Biochemist: This site mixes exposed aromatic rings with charged side chains, so a binder has to cover greasy surfaces without stranding polar groups. The target is a phosphatidylinositol 3-kinase regulatory subunit alpha-like protein from Percomorphaceae, possibly just one domain, and the minibinder has 65 residues.

Target: MSSEGFQYRALYDYKKEREEDIDLHVGDMLLVSKGALLALGCSNGAEERPSEIGWLPGFNETTQEKGDFPGTYVEFVGRKRMSPPTPKPRPARPPSAASARTDSESEGE

Starting binder: PPRLPSERVIAHPLRHLARQIPGLSYEENMARIRRYMARKGLLRAPAQAELAMRVARKVLREMAQ

Co-folded model of the target and the binder:
């Protein structure tokens, strides 16, 4: 049985300052469970806005990292049914270059 | 245990907001900032509202220089 979460989008870059933090880059998608927000008093279940918070615990779906991030650096985008808790395994090596972030340098050098 | 927001974490979004429209007066920028902070819930708890307002005034004073 899956639970519901809230999805946010990062508005600003954030470089982690503590070991339990995660980095954010503009456009990253974050997922925070409904239970975590209710426990922090940041949501009453009917409102999906961050309130009276400095830090949210969650999962950066773009980078596959779990940790804390500043709630004032994100905006709410929607509700999401949470998948099984197994994070996607990291590849043993990074994939080929041109992971869609670069200005498409051809790898055919 | 709650980790309180630092002045930096409050101030950074406010600087971005104040820079969106150059040439606005202090009062115009403060009105925009107050609306933003209310939407984010930064003005609900008295101690947090006092901190947020102090940071907002500091940001606008620095940008008016």
């Amino acid at each position: 049985m899956s639970s519901e979460g809230f999805q946010y989008r990062a508005l600003y870059d954030y470089k982690k300052e503590r070991e339990e933090d995660i980095d954010l880059h503009v456009g990253d998608m974050l997922l925070v469970s409904k239970g975590a927000l209710l426990a922090l008093g940041c949501s009453n279940g009917a409102e999906e806005r961050p309130s009276e918070i400095g830090w949210l615990p969650g999962f950066n779906e773009t980078t596959q990292e779990k940790g804390d991030f500043p709630g004032t650096y994100v905006e709410f985008v929607g509700r999401k049914r949470m998948s099984p808790p197994t994070p996607k395994p990291r590849p043993a090596r990074p994939p080929s270059a041109a992971s869609a972030r670069t200005d498409s340098e051809s790898e055919g050098e | 245990p709650p980790r309180l927001p630092s002045e930096r974490v409050i101030a950074h979004p406010l600087r971005h907001l104040a820079r969106q429209i150059p040439g606005l007066s202090y009062e115009e920028n403060m009105a925009r900032i107050r609306r933003y902070m209310a939407r984010k819930g930064l003005l609900r708890a008295p101690a947090q509202a006092e901190l947020a307002m102090r940071v907002a005034r500091k940001v606008l004073r620095e940008m008016a220089q």

Structural biologist: The structures are models, so every effect on binding is a prediction, not a measurement. Initially, the binder's first helix lies against target Y12, W55, P70, T72 and Y73, and its N-terminal loop reaches target R18 and D21.

Biochemist: The first step is P13G. What does that proline touch?

Structural biologist: It sits in the binder's first helix, against target Y12, T72 and Y73. The variant underperforms badly in silico, with no reliable pose. Glycine probably gives up both the ring's packing surface and its backbone restraint.

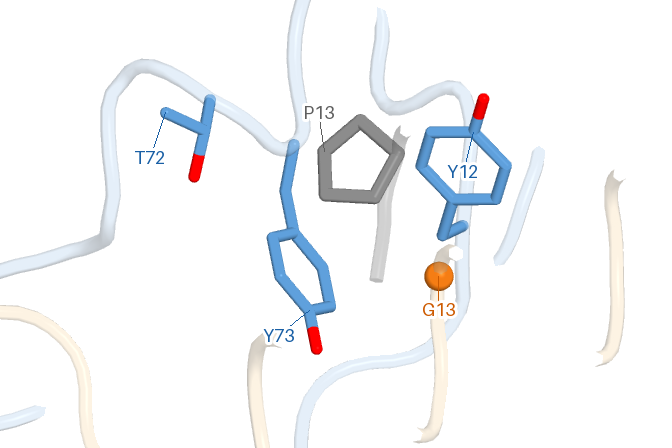
P13G near target Y12, T72 and Y73, with the old side chain gray, the new one orange and target residues blue. Dashes in these pictures mark polar contacts in a single prediction; the text goes by what most predictions agree on, which may be fewer bonds.

Biochemist: What about P13K at the same spot?

Structural biologist: Replacing the ring that rests on those tyrosines, it underperforms the starting design by a wide margin. No convincing complex emerges. A flexible, charged chain is probably a poor stand-in for a compact ring.

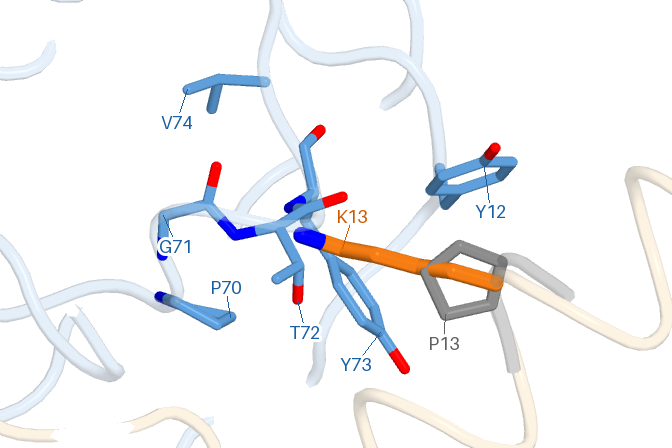
P13K overlaid on the earlier pose, near target Y12, T72 and Y73.

Biochemist: And P13L, which keeps that contact hydrophobic?

Structural biologist: Leucine underperforms too, though less severely, and its placement is uncertain. Hydrophobicity alone seems insufficient.

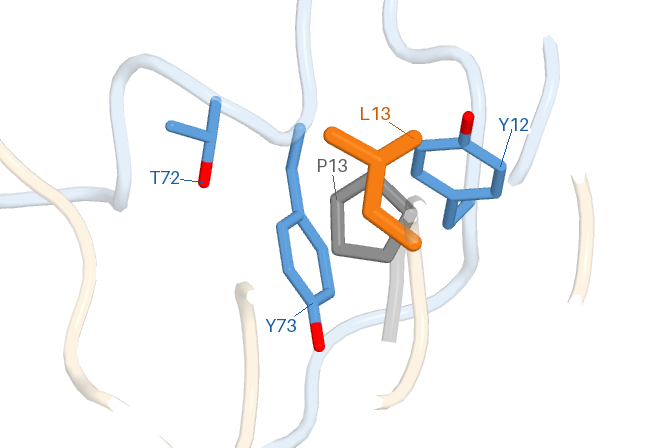
P13L overlaid on the earlier pose, near target Y12, T72 and Y73.

Biochemist: What does R3D/V9Y change?

Structural biologist: R3, in the binder's opening loop, forms a salt bridge with target D21 and lies against W55 and the like-charged R18. Binder V9, in the first helix, touches target W55, P70 and Y73, and its backbone hydrogen-bonds to T72. The pair underperforms in silico and yields no dependable pose. Aspartate might repel D21, or tyrosine might crowd the surface; the effects can't be separated.

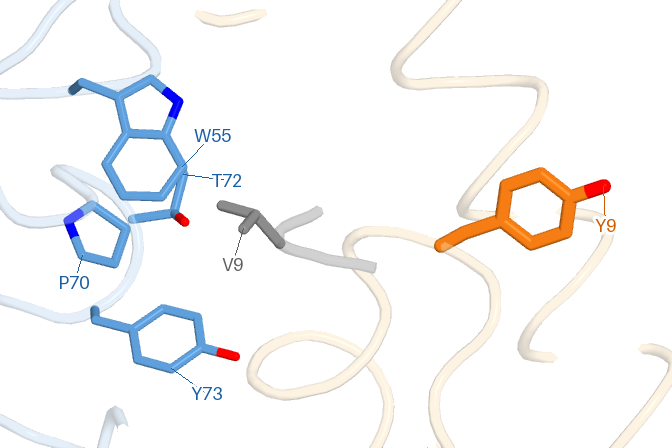
V9Y overlaid on the earlier pose, near target W55, P70, T72 and Y73.

Biochemist: How about R3V/K40W?

Structural biologist: Along with the arginine, this replaces binder K40, which hydrogen-bonds from the second helix to the backbone of target V74. The result underperforms heavily, without a settled binding mode. Losing either polar contact could be responsible.

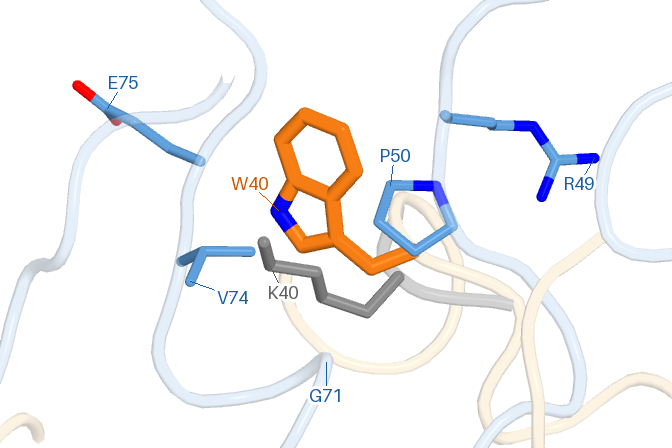
K40W overlaid on the earlier pose, near target R49, G71 and V74.

Biochemist: What does P13I do?

Structural biologist: It puts a branched chain where proline meets target Y12, T72 and Y73. In silico it greatly underperforms, and the complex is poorly defined. Proline's particular shape and rigidity seem to matter.

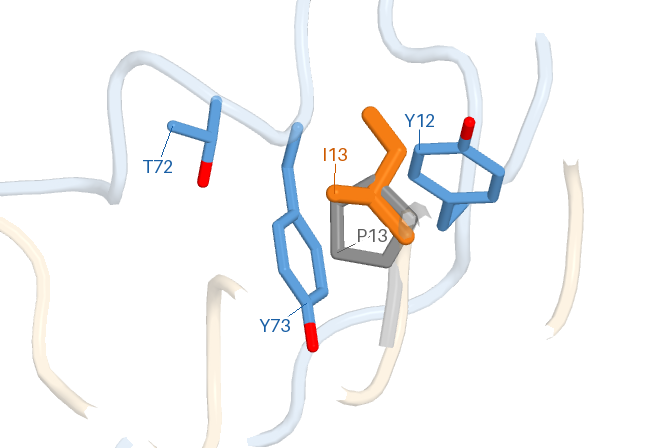
P13I overlaid on the earlier pose, near target Y12, T72 and Y73.

Biochemist: And P5L?

Structural biologist: This proline, in the binder's opening loop, touches only target G54. The variant far outperforms the start in silico and becomes the best design so far. Leucine reaches target W55 and P70 as well, probably covering more nonpolar surface. Binder L4 gains a backbone hydrogen bond to target W55, and binder R8 now lies on target Y14 and bonds to the K15 backbone. Binder K40 loses its bond to target V74.

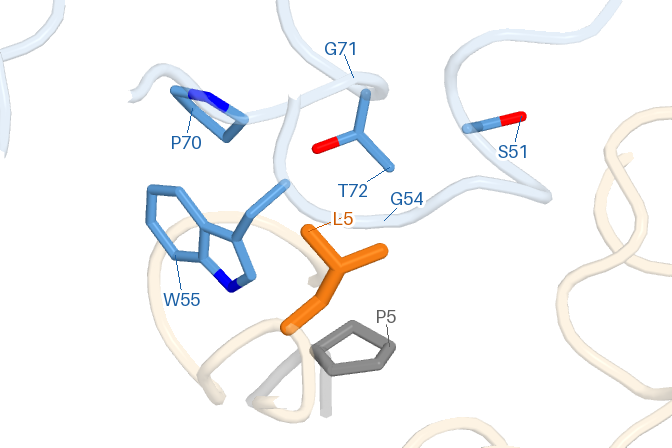
P5L near target G54, W55 and P70.

Biochemist: Building on that, what happens with L5A/R44M?

Structural biologist: Binder L5 covers target G54, W55 and P70, while R44, in a later binder loop, pairs with target E52 near the like-charged R49. The combination underperforms the best design so far. Alanine only grazes W55, and methionine finds no lasting contact. Lost packing and the lost salt bridge may both contribute.

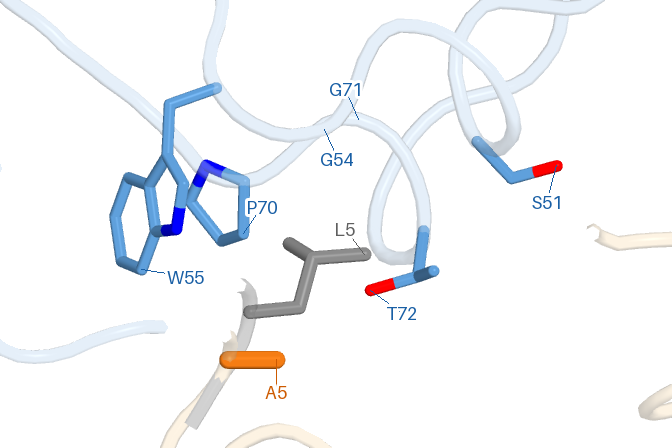
L5A near target G54, W55 and P70.

Biochemist: What about R3L/R8Q?

Structural biologist: Binder R3 now forms salt bridges with target E17 and D21. R8, in the binder's first helix, also pairs with E17, besides contacting target Y14 and K15. This step underperforms by a large margin, leaving no trustworthy pose. Removing both positive charges from an acidic patch is a plausible cause.

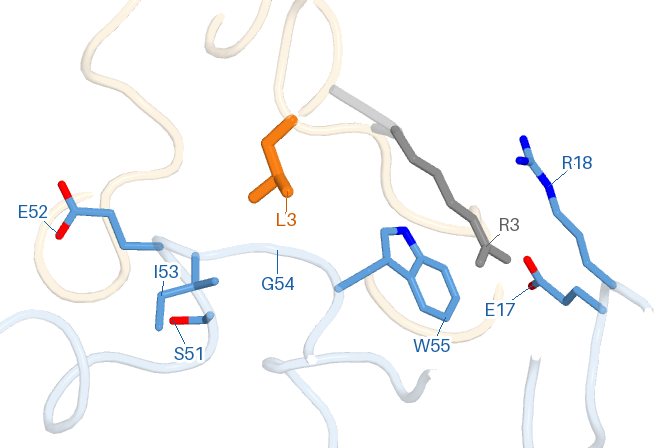
R3L overlaid on the earlier pose, near target E17, R18 and W55.

Biochemist: And R3M alone?

Structural biologist: It keeps a long chain where arginine lies on target R18 and W55, but removes the charge facing E17 and D21. It sharply underperforms in silico, with no clear pose. This isolates position 3 and suggests that the salt bridges outweigh any repulsion from R18.

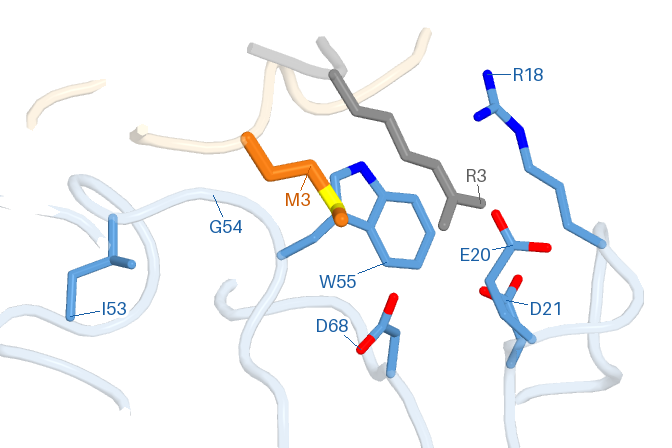
R3M overlaid on the earlier pose, near target R18, D21 and W55.

Biochemist: How does K40P fare?

Structural biologist: Binder K40 currently makes backbone hydrogen bonds with target S51 and E52. Proline underperforms by a long way. It holds no stable contact, and binder R8, L42 and R44 lose their respective contacts with target Y14, T72 and E52. Lacking an amide hydrogen, it may distort the end of the helix.

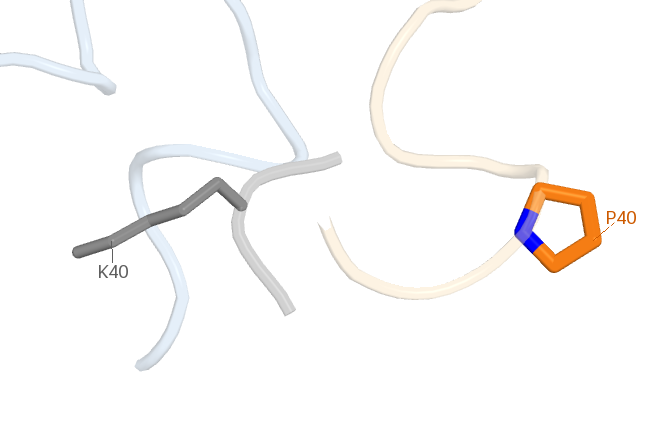
K40P, with the old binder overlaid on the new pose and no target residue close enough to draw.

Biochemist: What about R3E/L4A?

Structural biologist: This reverses the charge facing target E17 and D21, and trims the neighboring loop residue, whose backbone bonds to target W55. The variant underperforms severely and can't be placed with confidence. Charge repulsion is plausible, but alanine's share is unknown.

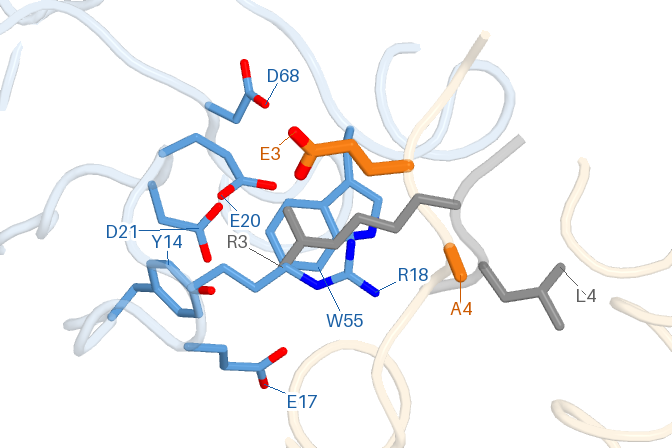
R3E/L4A overlaid on the earlier pose, near target E17, D21 and W55.

Biochemist: And N29Q/R39I?

Structural biologist: Both are in the binder's second helix, where N29 has no persistent target contact and R39 just brushes target R49. Together they outperform the best design so far in silico, and both are carried forward. Neither new residue steadily touches the target, so the contacts don't explain the gain, and neither substitution can take sole credit.

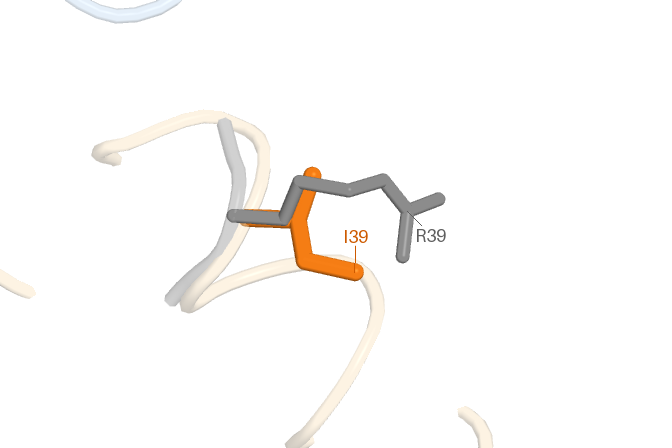
R39I, with no target residue close enough to draw.

Biochemist: What does P13E do in this background?

Structural biologist: The proline still rests on target Y12 and Y73. Glutamate underperforms markedly, with no credible pose. Like the other replacements, it probably can't reproduce the ring's fit.

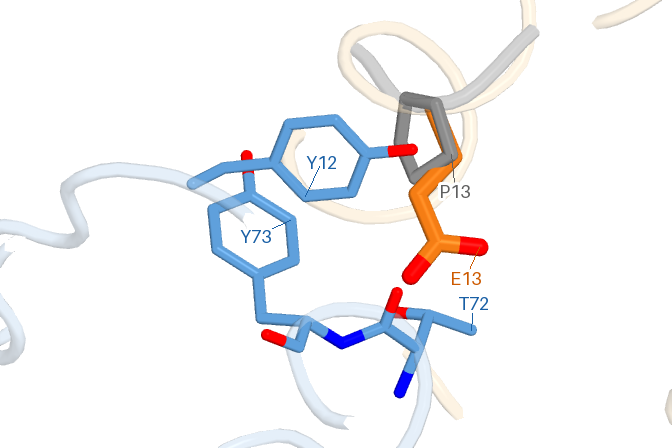
P13E overlaid on the earlier pose, near target Y12, T72 and Y73.

Biochemist: And K40R, which preserves the charge?

Structural biologist: The lysine lies against target S51 and shares a backbone hydrogen bond with E52. In silico, arginine underperforms it greatly. It keeps that bond and adds others to target S51 and the G71 and V74 backbones. However, binder R3 and S6 lose their links to target E17, binder R8 loses target K15, and binder R44 nears target R49. The local gains may shift the binder at the expense of its other end.

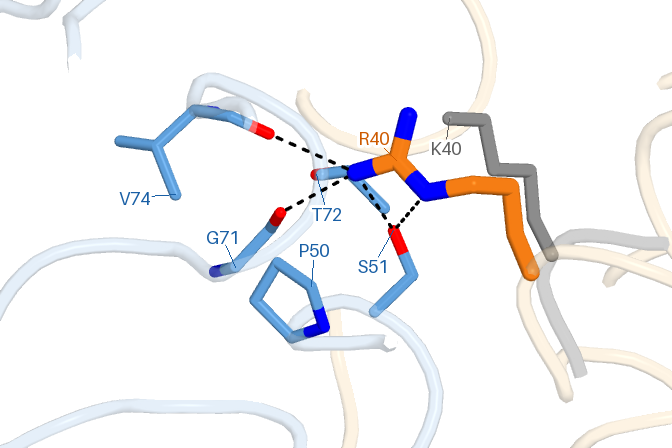
K40R near target S51, G71 and V74.

Biochemist: What about L4V?

Structural biologist: This loop leucine contacts target W55 through a backbone hydrogen bond. The variant underperforms by a wide margin. Valine keeps the bond, and although binder R44 approaches the like-charged target R49, the contacts don't really explain so large a drop.

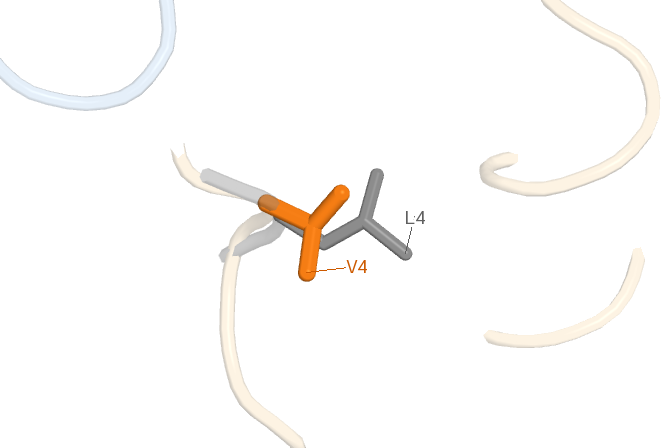
L4V, with no target residue close enough to draw.

Biochemist: How about G41Y?

Structural biologist: That glycine, just after the binder's second helix, only skims target E52. Tyrosine heavily underperforms in silico. It merely grazes target T72, while binder R8 loses its K15 bond and E17 packing on the target, and binder V9 loses its bond to T72. Binder R44 again nears target R49. The turn may need glycine's small size or backbone freedom.

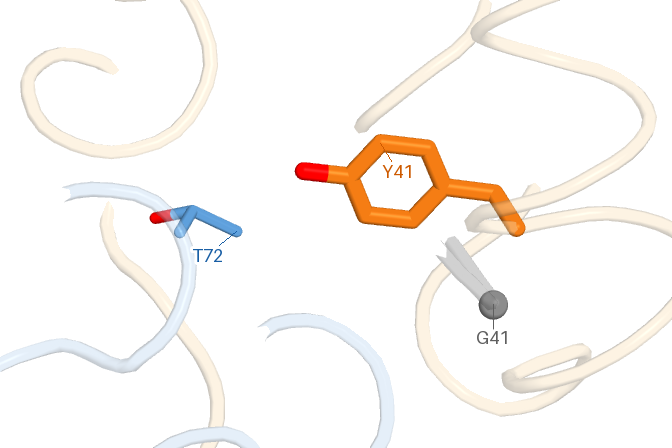
G41Y near target T72, with the old binder overlaid on the new pose.

Biochemist: What happens with H12T?

Structural biologist: Binder H12, in the first helix, lies against target Y12 and Y73. Threonine outperforms it in silico and is carried forward. It keeps that packing and hydrogen-bonds to Y73, as the backbone of binder V9 now does too. Binder R3, L5 and V9 lose contacts with target E17, G54 and W55, respectively. The smaller side chain may let the helix seat better against Y73.

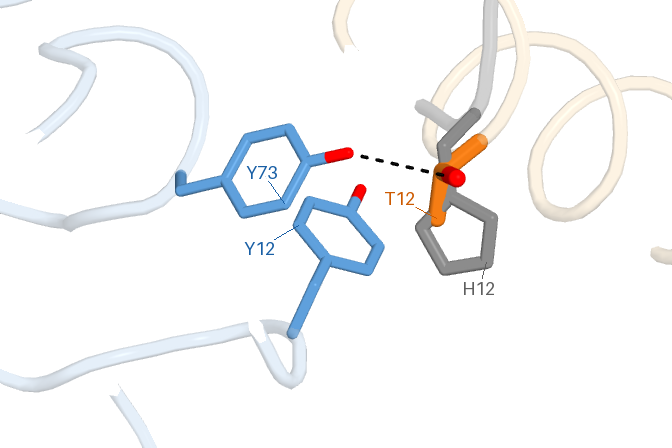
Binder H12T near target Y12 and Y73.

Biochemist: And T12V?

Structural biologist: It replaces the hydroxyl that bonds to target Y73 with a methyl. The two perform about equally in silico, so threonine stays. Valine still touches both target tyrosines without that bond, suggesting that compact shape matters more than the hydroxyl.

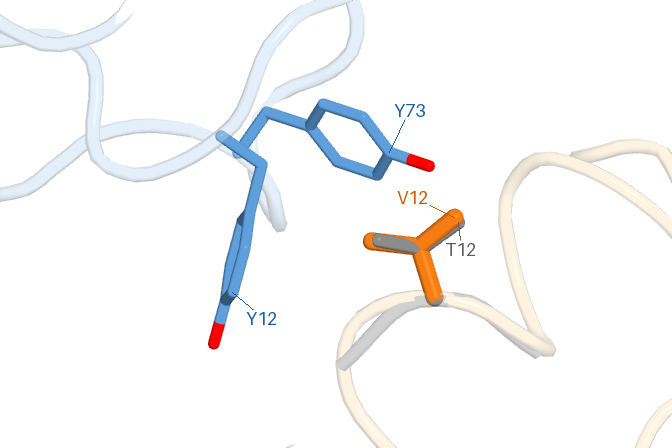
Binder T12V near target Y12 and Y73.

Biochemist: Which design is best overall?

Structural biologist: The one carrying P5L/H12T/N29Q/R39I. It far outperforms the start in silico, with a confidently predicted interface.

Final binder: PPRLLSERVIATPLRHLARQIPGLSYEEQMARIRRYMAIKGLLRAPAQAELAMRVARKVLREMAQ

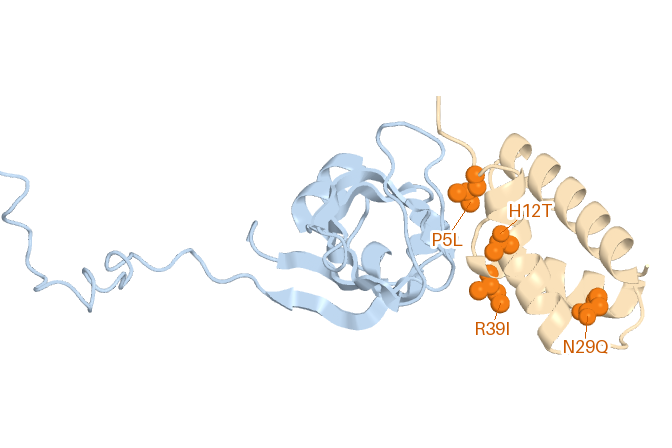
The final complex, with the target pale blue, the binder pale orange and side chains that differ from the start as orange spheres.

Biochemist: So what does this target want from a binder?

Structural biologist: The predictions favor compact side chains against target Y12 and Y73: proline at binder position 13 and threonine or valine at 12, flanked by binder V9 and H16. They favor leucine at binder position 5 to cover target W55, with L4 retained beside it.

Around that core, they favor positive charges facing the target's acids, with binder R3 at D21, R8 at E17 and R44 at E52, though only R3 is tested alone. Binder K40, against target S51, and G41 are best left unchanged, while Q29 and I39 help as a pair for unclear reasons.

The predictions discourage replacing binder P13, removing the charge at position 3, putting bulk at 41, and adding local hydrogen bonds at the cost of contacts elsewhere.